# Reshaping a minibinder for a Thermocladium tRNA intron endonuclease

The target was a tRNA intron endonuclease catalytic domain-containing protein from Thermocladium, possibly just one domain of it: MDEQPNANTKVKKKLRFTKVNDELKPGDSDTKKYLDERGLSTDPIDLAYILVNDSDTIIYVNDEYVGLDQLLPESDFWRFIVFLDLKKRGYRVRVLRGSSIDLAVWEKKKDAINERPRYIIKIVNEGRGETIRSIIDLIKYSENNGMQLVLALISSDGILTYYKAFTFKPMNPNL

The starting binder had 66 residues: MKKPYKIYVFYKDDDGKEYWGFLDSDKKPSDDELYFLLFDFLSKKTDADSKEILDNSTFVLLEKID

The two are predicted to dock like this:
Amino acid sequence: MDEQPNANTKVKKKLRFTKVNDELKPGDSDTKKYLDERGLSTDPIDLAYILVNDSDTIIYVNDEYVGLDQLLPESDFWRFIVFLDLKKRGYRVRVLRGSSIDLAVWEKKKDAINERPRYIIKIVNEGRGETIRSIIDLIKYSENNGMQLVLALISSDGILTYYKAFTFKPMNPNL
Amino acid sequence: MKKPYKIYVFYKDDDGKEYWGFLDSDKKPSDDELYFLLFDFLSKKTDADSKEILDNSTFVLLEKID
């Protein structure tokens, strides 16, 4: 009995999804298991992360091959870049759709998604004046919910920098 | 290279007009430095006295993580 590796053919892991009413779902139990083991959702950004991070993987949606072009519209570019960077740092990350918050972040060892995130991420382009009011509102929201707001600040030359954000009042120095 | 601290001051007057300014800093500013920033920046933009500005302003501290 000989086990001979298939050296001339690279076996790729096939992940299958179905799309119903613009919502992606795992198409089989192996795909669901793959996601659960890695703390991944069915958001298109999570699927794009799989393609970038696991080169031995092919993704099918409704039995059709999909690549990065189909998964990442232009509006998701910076959200994806931040997602990738946080995953590389070892965090569990979720994309928040329909919210003023872009991403929710948990420590890697957490496996329960219903726990409060450690951080919430807002992606901000530098130089927008009216964004300071929205940032203050987000800081208050995060503090009221026991989370840390982090701004992912994008400079005009495309440099990404992370900042913890706080509101405060300085103490009156003299009377 | 991005500085480790960014401070914003935000002030909204009685008419609802919004004023803001910022400072990038190598060090976490002291309370005295924050008051200097507030009054130097806002006194050029509004007639409100220092007590009104202080009572109705918000400071935002951004602390670089990386």

The binder's third strand paired with the target strand running from Y162 to F168. Its sheet covered a target helix bearing I132, I136 and I139, while its own helices met the target's tail around K169 and P170. All structures and outcomes here were computed by comparing predicted complexes, and none was measured.

Each design applied several swaps to the best design so far, initially the starting binder, and was compared with it. Swaps always name binder residues.

## The sheet face and the N-terminal loop

Design 1 combined Y8F, F10Y and E63D, and computed binding went down. Both rings kept their contacts on the target helix, and D63 kept the backbone hydrogen bond to target K164, but binder V60 lost touch with target I132. The hydroxyl added at position 10 may have suited this greasy surface poorly.

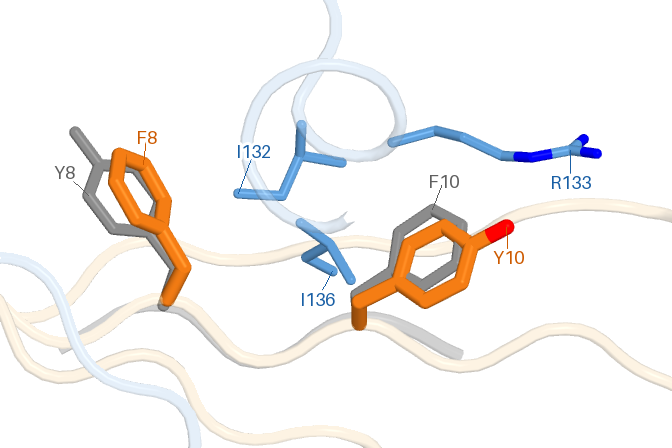
F10Y and Y8F beside target I132, R133 and I136, with old side chains gray, new ones orange and target residues blue. Here and below, any dashes link polar atoms that lie close in one sampled model; the text counts only contacts that most of the models share.

Design 2, with K2R, L34M and S57R, was predicted to weaken binding. R2 kept the salt bridge to target E126 and also reached T161, but M34 lost target P170. R57 put a positive charge beside target K169, and the hydrogen bonds from the backbones of binder residues 54, 55 and 57 to that lysine disappeared. Repulsion and crowding were plausible causes.

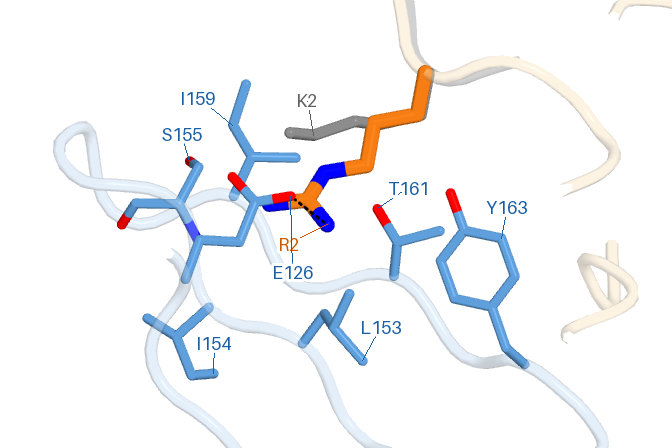
K2R near target E126, I159 and T161.

K2A, L34F and K6L left computed binding about level in design 3. Both lysines gave up their salt bridges to target E126, leaving A2 against T161 and L6 against Y163. F34 covered target F168 and P170 as leucine had. Those salt bridges therefore seemed dispensable, at least in this combination.

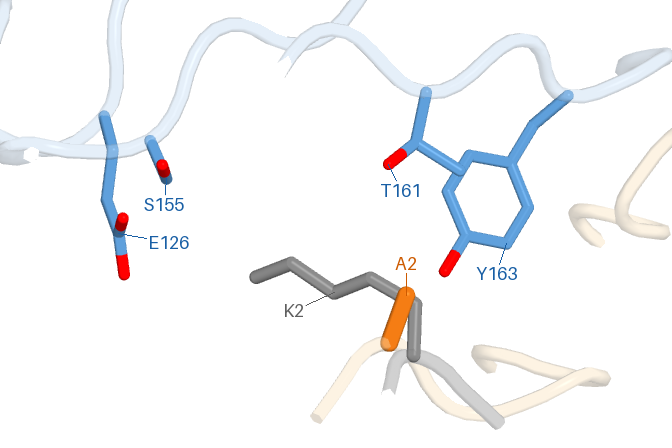
K2A near target E126, T161 and Y163.

## The paired strand and its flanks

Design 4 carried D31Y, L62V and K64T, and computed binding fell sharply. The complex could not be placed reliably, so no new contacts could be read. Previously D31 had met target P170 and M171, L62 had nestled among L151, Y163 and A165, and K64 had lain along T161 and Y163. Shortening the strand's side chains may have removed important packing.

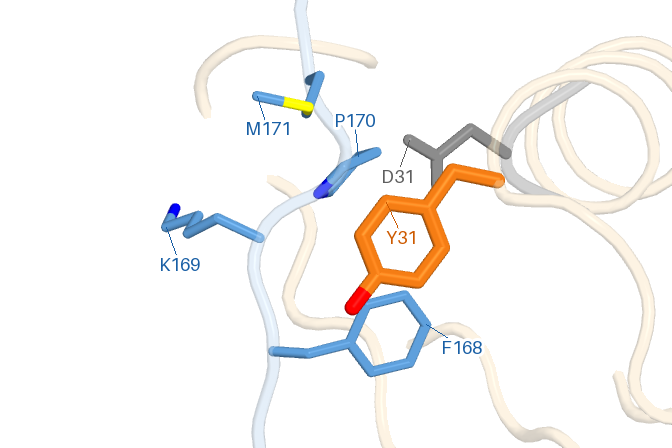
D31Y beside target P170 and M171.

Design 5 introduced K3P, W20V and E63D and was predicted to strengthen binding. K3 had only grazed target Y163, whereas P3 hydrogen-bonded to it through the backbone, perhaps because proline stiffened the loop. The smaller V20 lost target G129 but kept I132, and D63 preserved the strand pairing. No swap could be credited alone, and all were carried forward in the new best design so far.

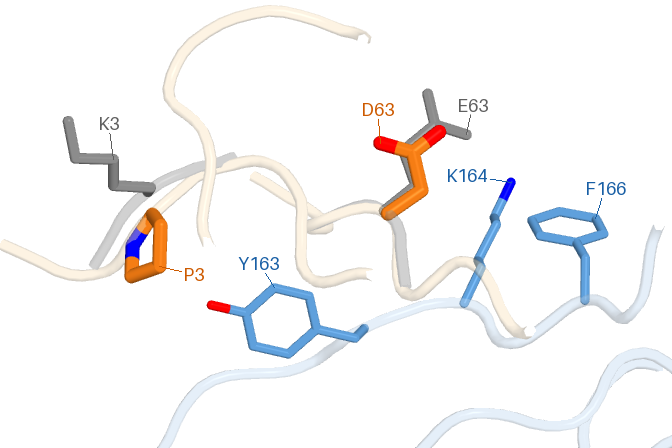
E63D and K3P near target Y163, K164 and F166.

With K2S, K6L and D31N, design 6 showed little change in predicted binding and was not kept. K2 had been resting on target I159 and T161, and serine retained T161 and hydrogen-bonded to it. L6 again gave up target E126 and L153, while N31 lost the hydrogen bond to the M171 backbone. These polar contacts appeared to be negotiable.

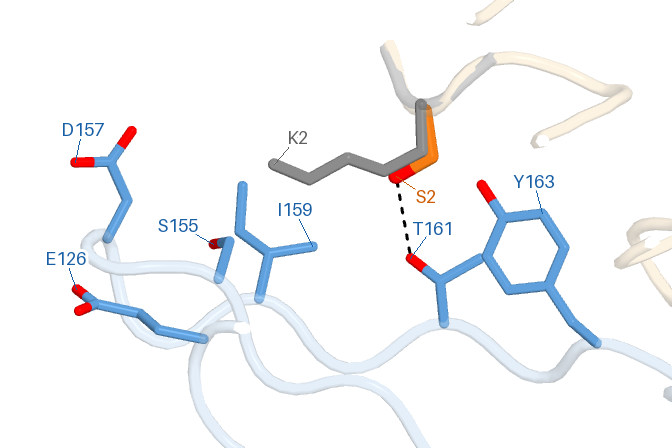
K2S near target I159 and T161.

Design 7 tried D31F, F59W and L61F, and computed binding held roughly steady. W59 kept the contacts with target F168 and P170, F61 added F166 to its packing on F168, and F31 traded a hydrogen bond for packing on M171. Larger rings apparently fitted here, but small contacts were lost elsewhere and the swaps were not adopted.

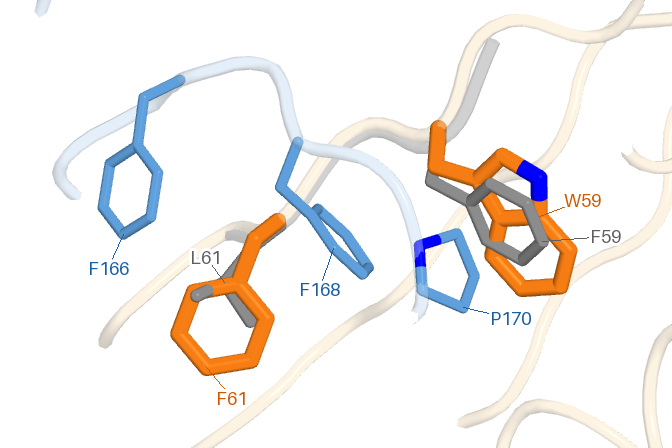
F59W and L61F against target F166, F168 and P170.

## Around target R133 and L151

In design 8, K12E, L54V and D63E raised computed binding. K12 had made no lasting target contact, but E12 formed a salt bridge with target R133. V54 kept its backbone bond to target K169 while losing P173, the restored E63 paired with K164 as before, and binder D66 gained a backbone bond to R89. Placing an acid opposite the arginine was the most appealing explanation, though it was not isolated. This became the best design so far.

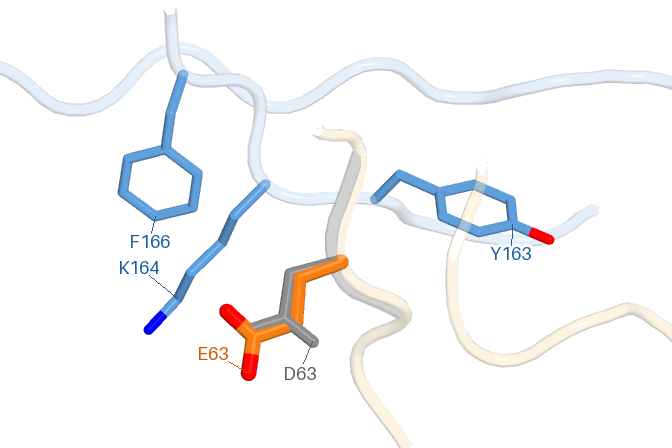
D63E beside target Y163, K164 and F166.

Design 9 made the swaps E12K, S57F and L62Y, which were predicted to weaken binding. The new salt bridge to target R133 vanished, as did the bond to R89. F57 leaned on target K169 and P170 but lost the backbone bond that serine had made. Y62 added target I135 and L153 to leucine's contacts, a reminder that touching more residues need not improve a design.

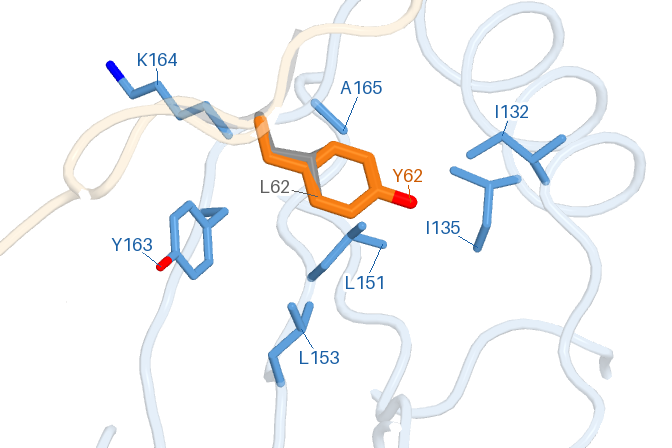
L62Y among target I135, L151, L153, Y163 and A165.

Computed binding dropped steeply in design 10, which held K2H, L34F and L62D. H2 kept target T161 but lost S155, D157 and I159, while F34 matched leucine's contacts. D62 lost target L151 and A165, retaining only Y163. Since L34F and the removal of K2 had been tolerated earlier, a charge in the hydrophobic pocket at position 62 was the leading suspect.

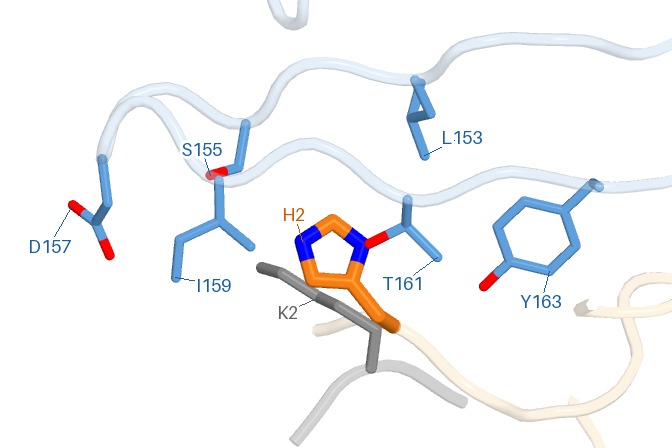
K2H near target S155, D157, I159 and T161.

## The target's tail and neighboring helix

Design 11, bearing D31Q, L37A and S50D, was predicted to bind about as well as the best design so far. Q31 lost its hold on target P170 and the M171 backbone, and positions 37 and 50 made no stable target contact before or after. Target P170 exchanged binder L34 and Y35 for L38 and S57, suggesting that the tail could settle in more than one way.

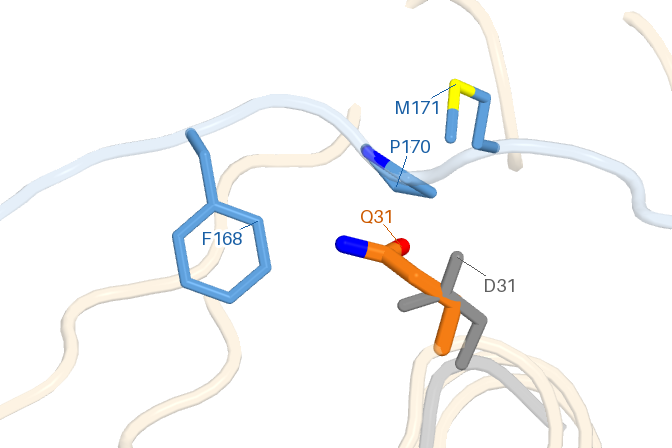
D31Q near target F168, P170 and M171.

D31Q and S50D returned with Y35F in design 12, and computed binding hardly moved. Without its hydroxyl, F35 could not hydrogen-bond to the backbone of target P170, and it lay on N172 and P173 instead. Q31 only brushed the target and D50 stayed clear. Binder L38 and S57 again took up P170, perhaps offsetting the losses. Neither this design nor the previous one was kept.

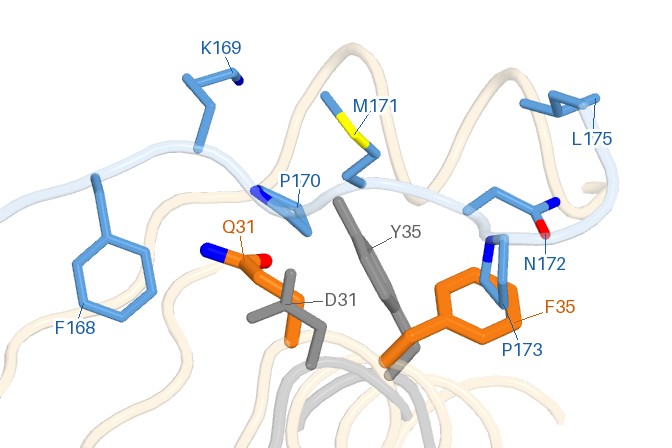
Y35F and D31Q along target K169, P170, M171, N172 and P173.

Design 13 brought Y8M, V20I and F59L, and predicted binding declined. M8 and I20 both stayed on target I132. L59 maintained the strand pairing but no longer packed against target F168, and binder D31 and L34 slipped off P170. Since tryptophan had been tolerated at 59, a broad aromatic face may have helped seat the tail.

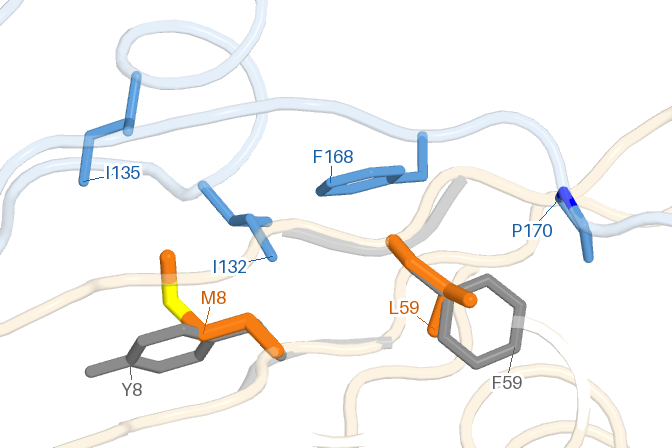
F59L and Y8M near target I132, F168 and P170.

The combination of K6W, Y35I and D55E in design 14 was predicted to weaken binding. W6 hydrogen-bonded to target Y163 but lost E126 and L153. I35 left target P170 for P173 and L175, while E55 kept the backbone bond to K169. Losses at E126 and P170 had been absorbed before, so the contacts did not clearly explain the decline.

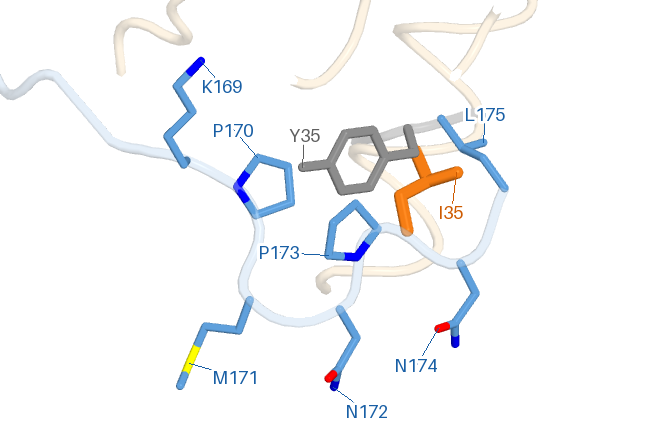
Y35I beside target P170, P173 and L175.

Design 15 joined Y8F and F10Y with Y35F, and computed binding went down. The rings at 8 and 10 kept their partners, and F35 lost the hydrogen bond to target P170 but still packed there. Binder E18 lost its salt bridge to target R133, and V60 came away from I132, as in design 1. That repetition cast suspicion on the Y8F and F10Y pair without separating them.

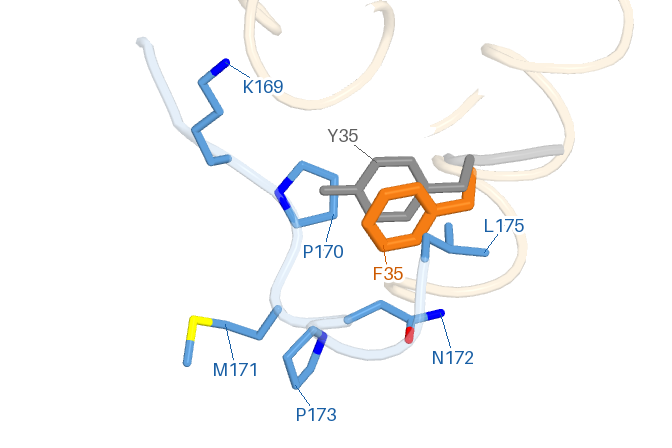
Y35F beside target P170, N172 and L175.

## Side chains of the third strand

Design 16 contained E18M, L62D and E63Q, and predicted binding fell by a wide margin. No trustworthy binding arrangement emerged. Methionine could not have kept the salt bridge from E18 to target R133, whereas E63 had bonded through its backbone, which glutamine shares. As in design 10, aspartate replaced the leucine facing target L151 and A165, strengthening the case against a charge there.

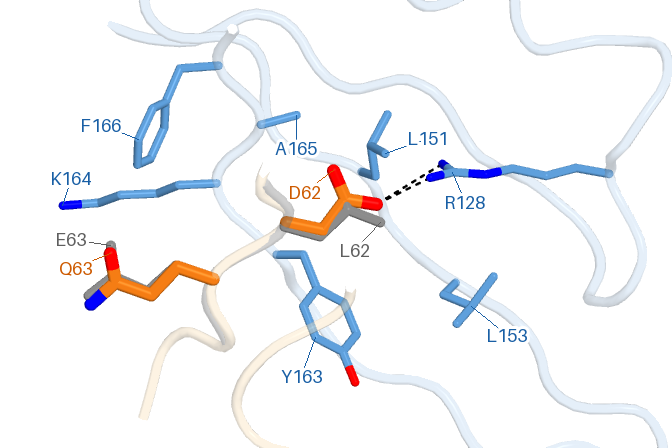
L62D and E63Q near target L151, Y163, K164 and A165.

S57Q, F59L and V60L were predicted to weaken binding greatly in design 17. Q57 lost the backbone bond to target K169, and L60 traded target I136 for I135. L59 kept both F168 and P170 this time, yet binder D31 and L34 again lost P170. Valine's strand-favoring shape may have mattered at 60, although the other swaps also removed side chains that had proved hard to replace.

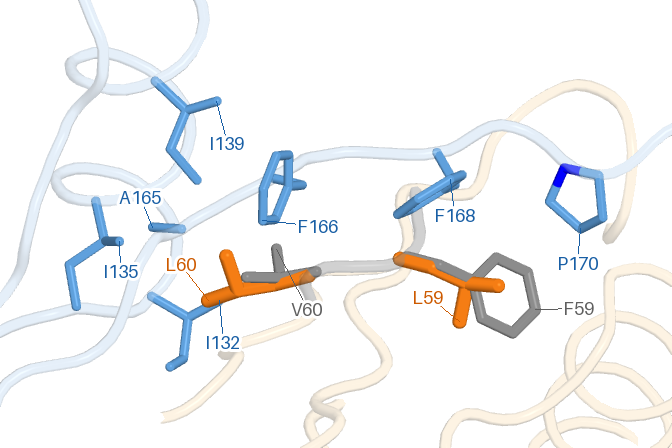
V60L and F59L near target I132, I135, I139, F168 and P170.

Design 18 used E18D, F59L and L62Q, and computed binding was lower. D18 still formed the salt bridge with target R133, but L59 lost P170 and Q62 lost A165. Binder K2 also let go of target S155, D157 and I159. A neutral amide may have been less disruptive than aspartate at 62, though the accompanying swaps differed.

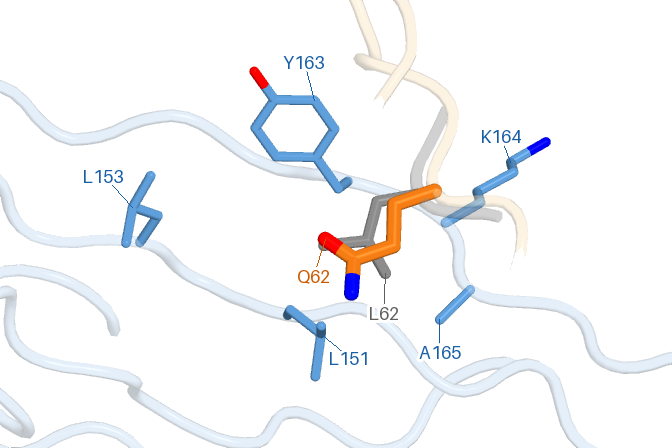
L62Q among target L151, Y163 and A165.

## The whole interface

The best design overall was design 8, which had a confidently modelled interface and stronger predicted binding than the start. It carried K3P, K12E, W20V and L54V, with position 63 back at glutamate: MKPPYKIYVFYEDDDGKEYVGFLDSDKKPSDDELYFLLFDFLSKKTDADSKEIVDNSTFVLLEKID

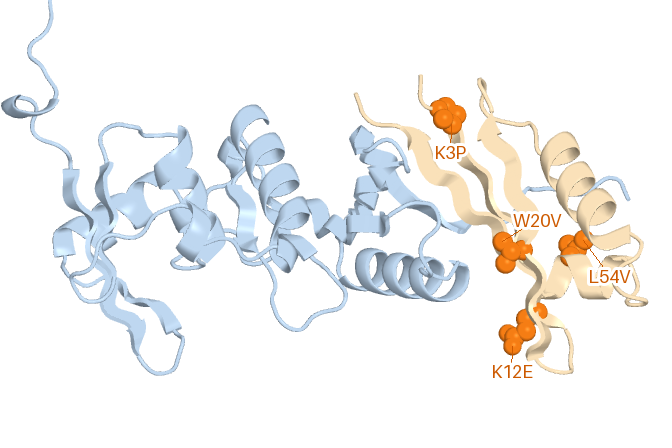
The final complex, with the target pale blue, the binder pale orange and side chains that differ from the start as orange spheres.

Because swaps always came in groups, the preferences at single positions remained inferences. The predictions favored a binder strand paired with target Y162 to F168, with well-fitted hydrophobic side chains. Leucine suited position 62, against target L151, Y163 and A165, and every design with a smaller, larger or polar replacement fared worse. Position 59 favored an aromatic ring over target F168 and P170, 60 favored valine against the target helix, and 61 accepted leucine or phenylalanine.

Around that core, the predictions favored Y8 and F10 on the target helix, acids at 12 and 18 facing target R133, and a small serine at 57 beside target K169. P3, V20 and V54 belonged to improved designs, though their separate contributions were unknown. Positions 2, 6, 31, 34, 35 and 63 each tolerated some change. What the predictions argued against most was aspartate at 62, followed by leucine at 59, larger side chains at 57, and the paired Y8F and F10Y swaps.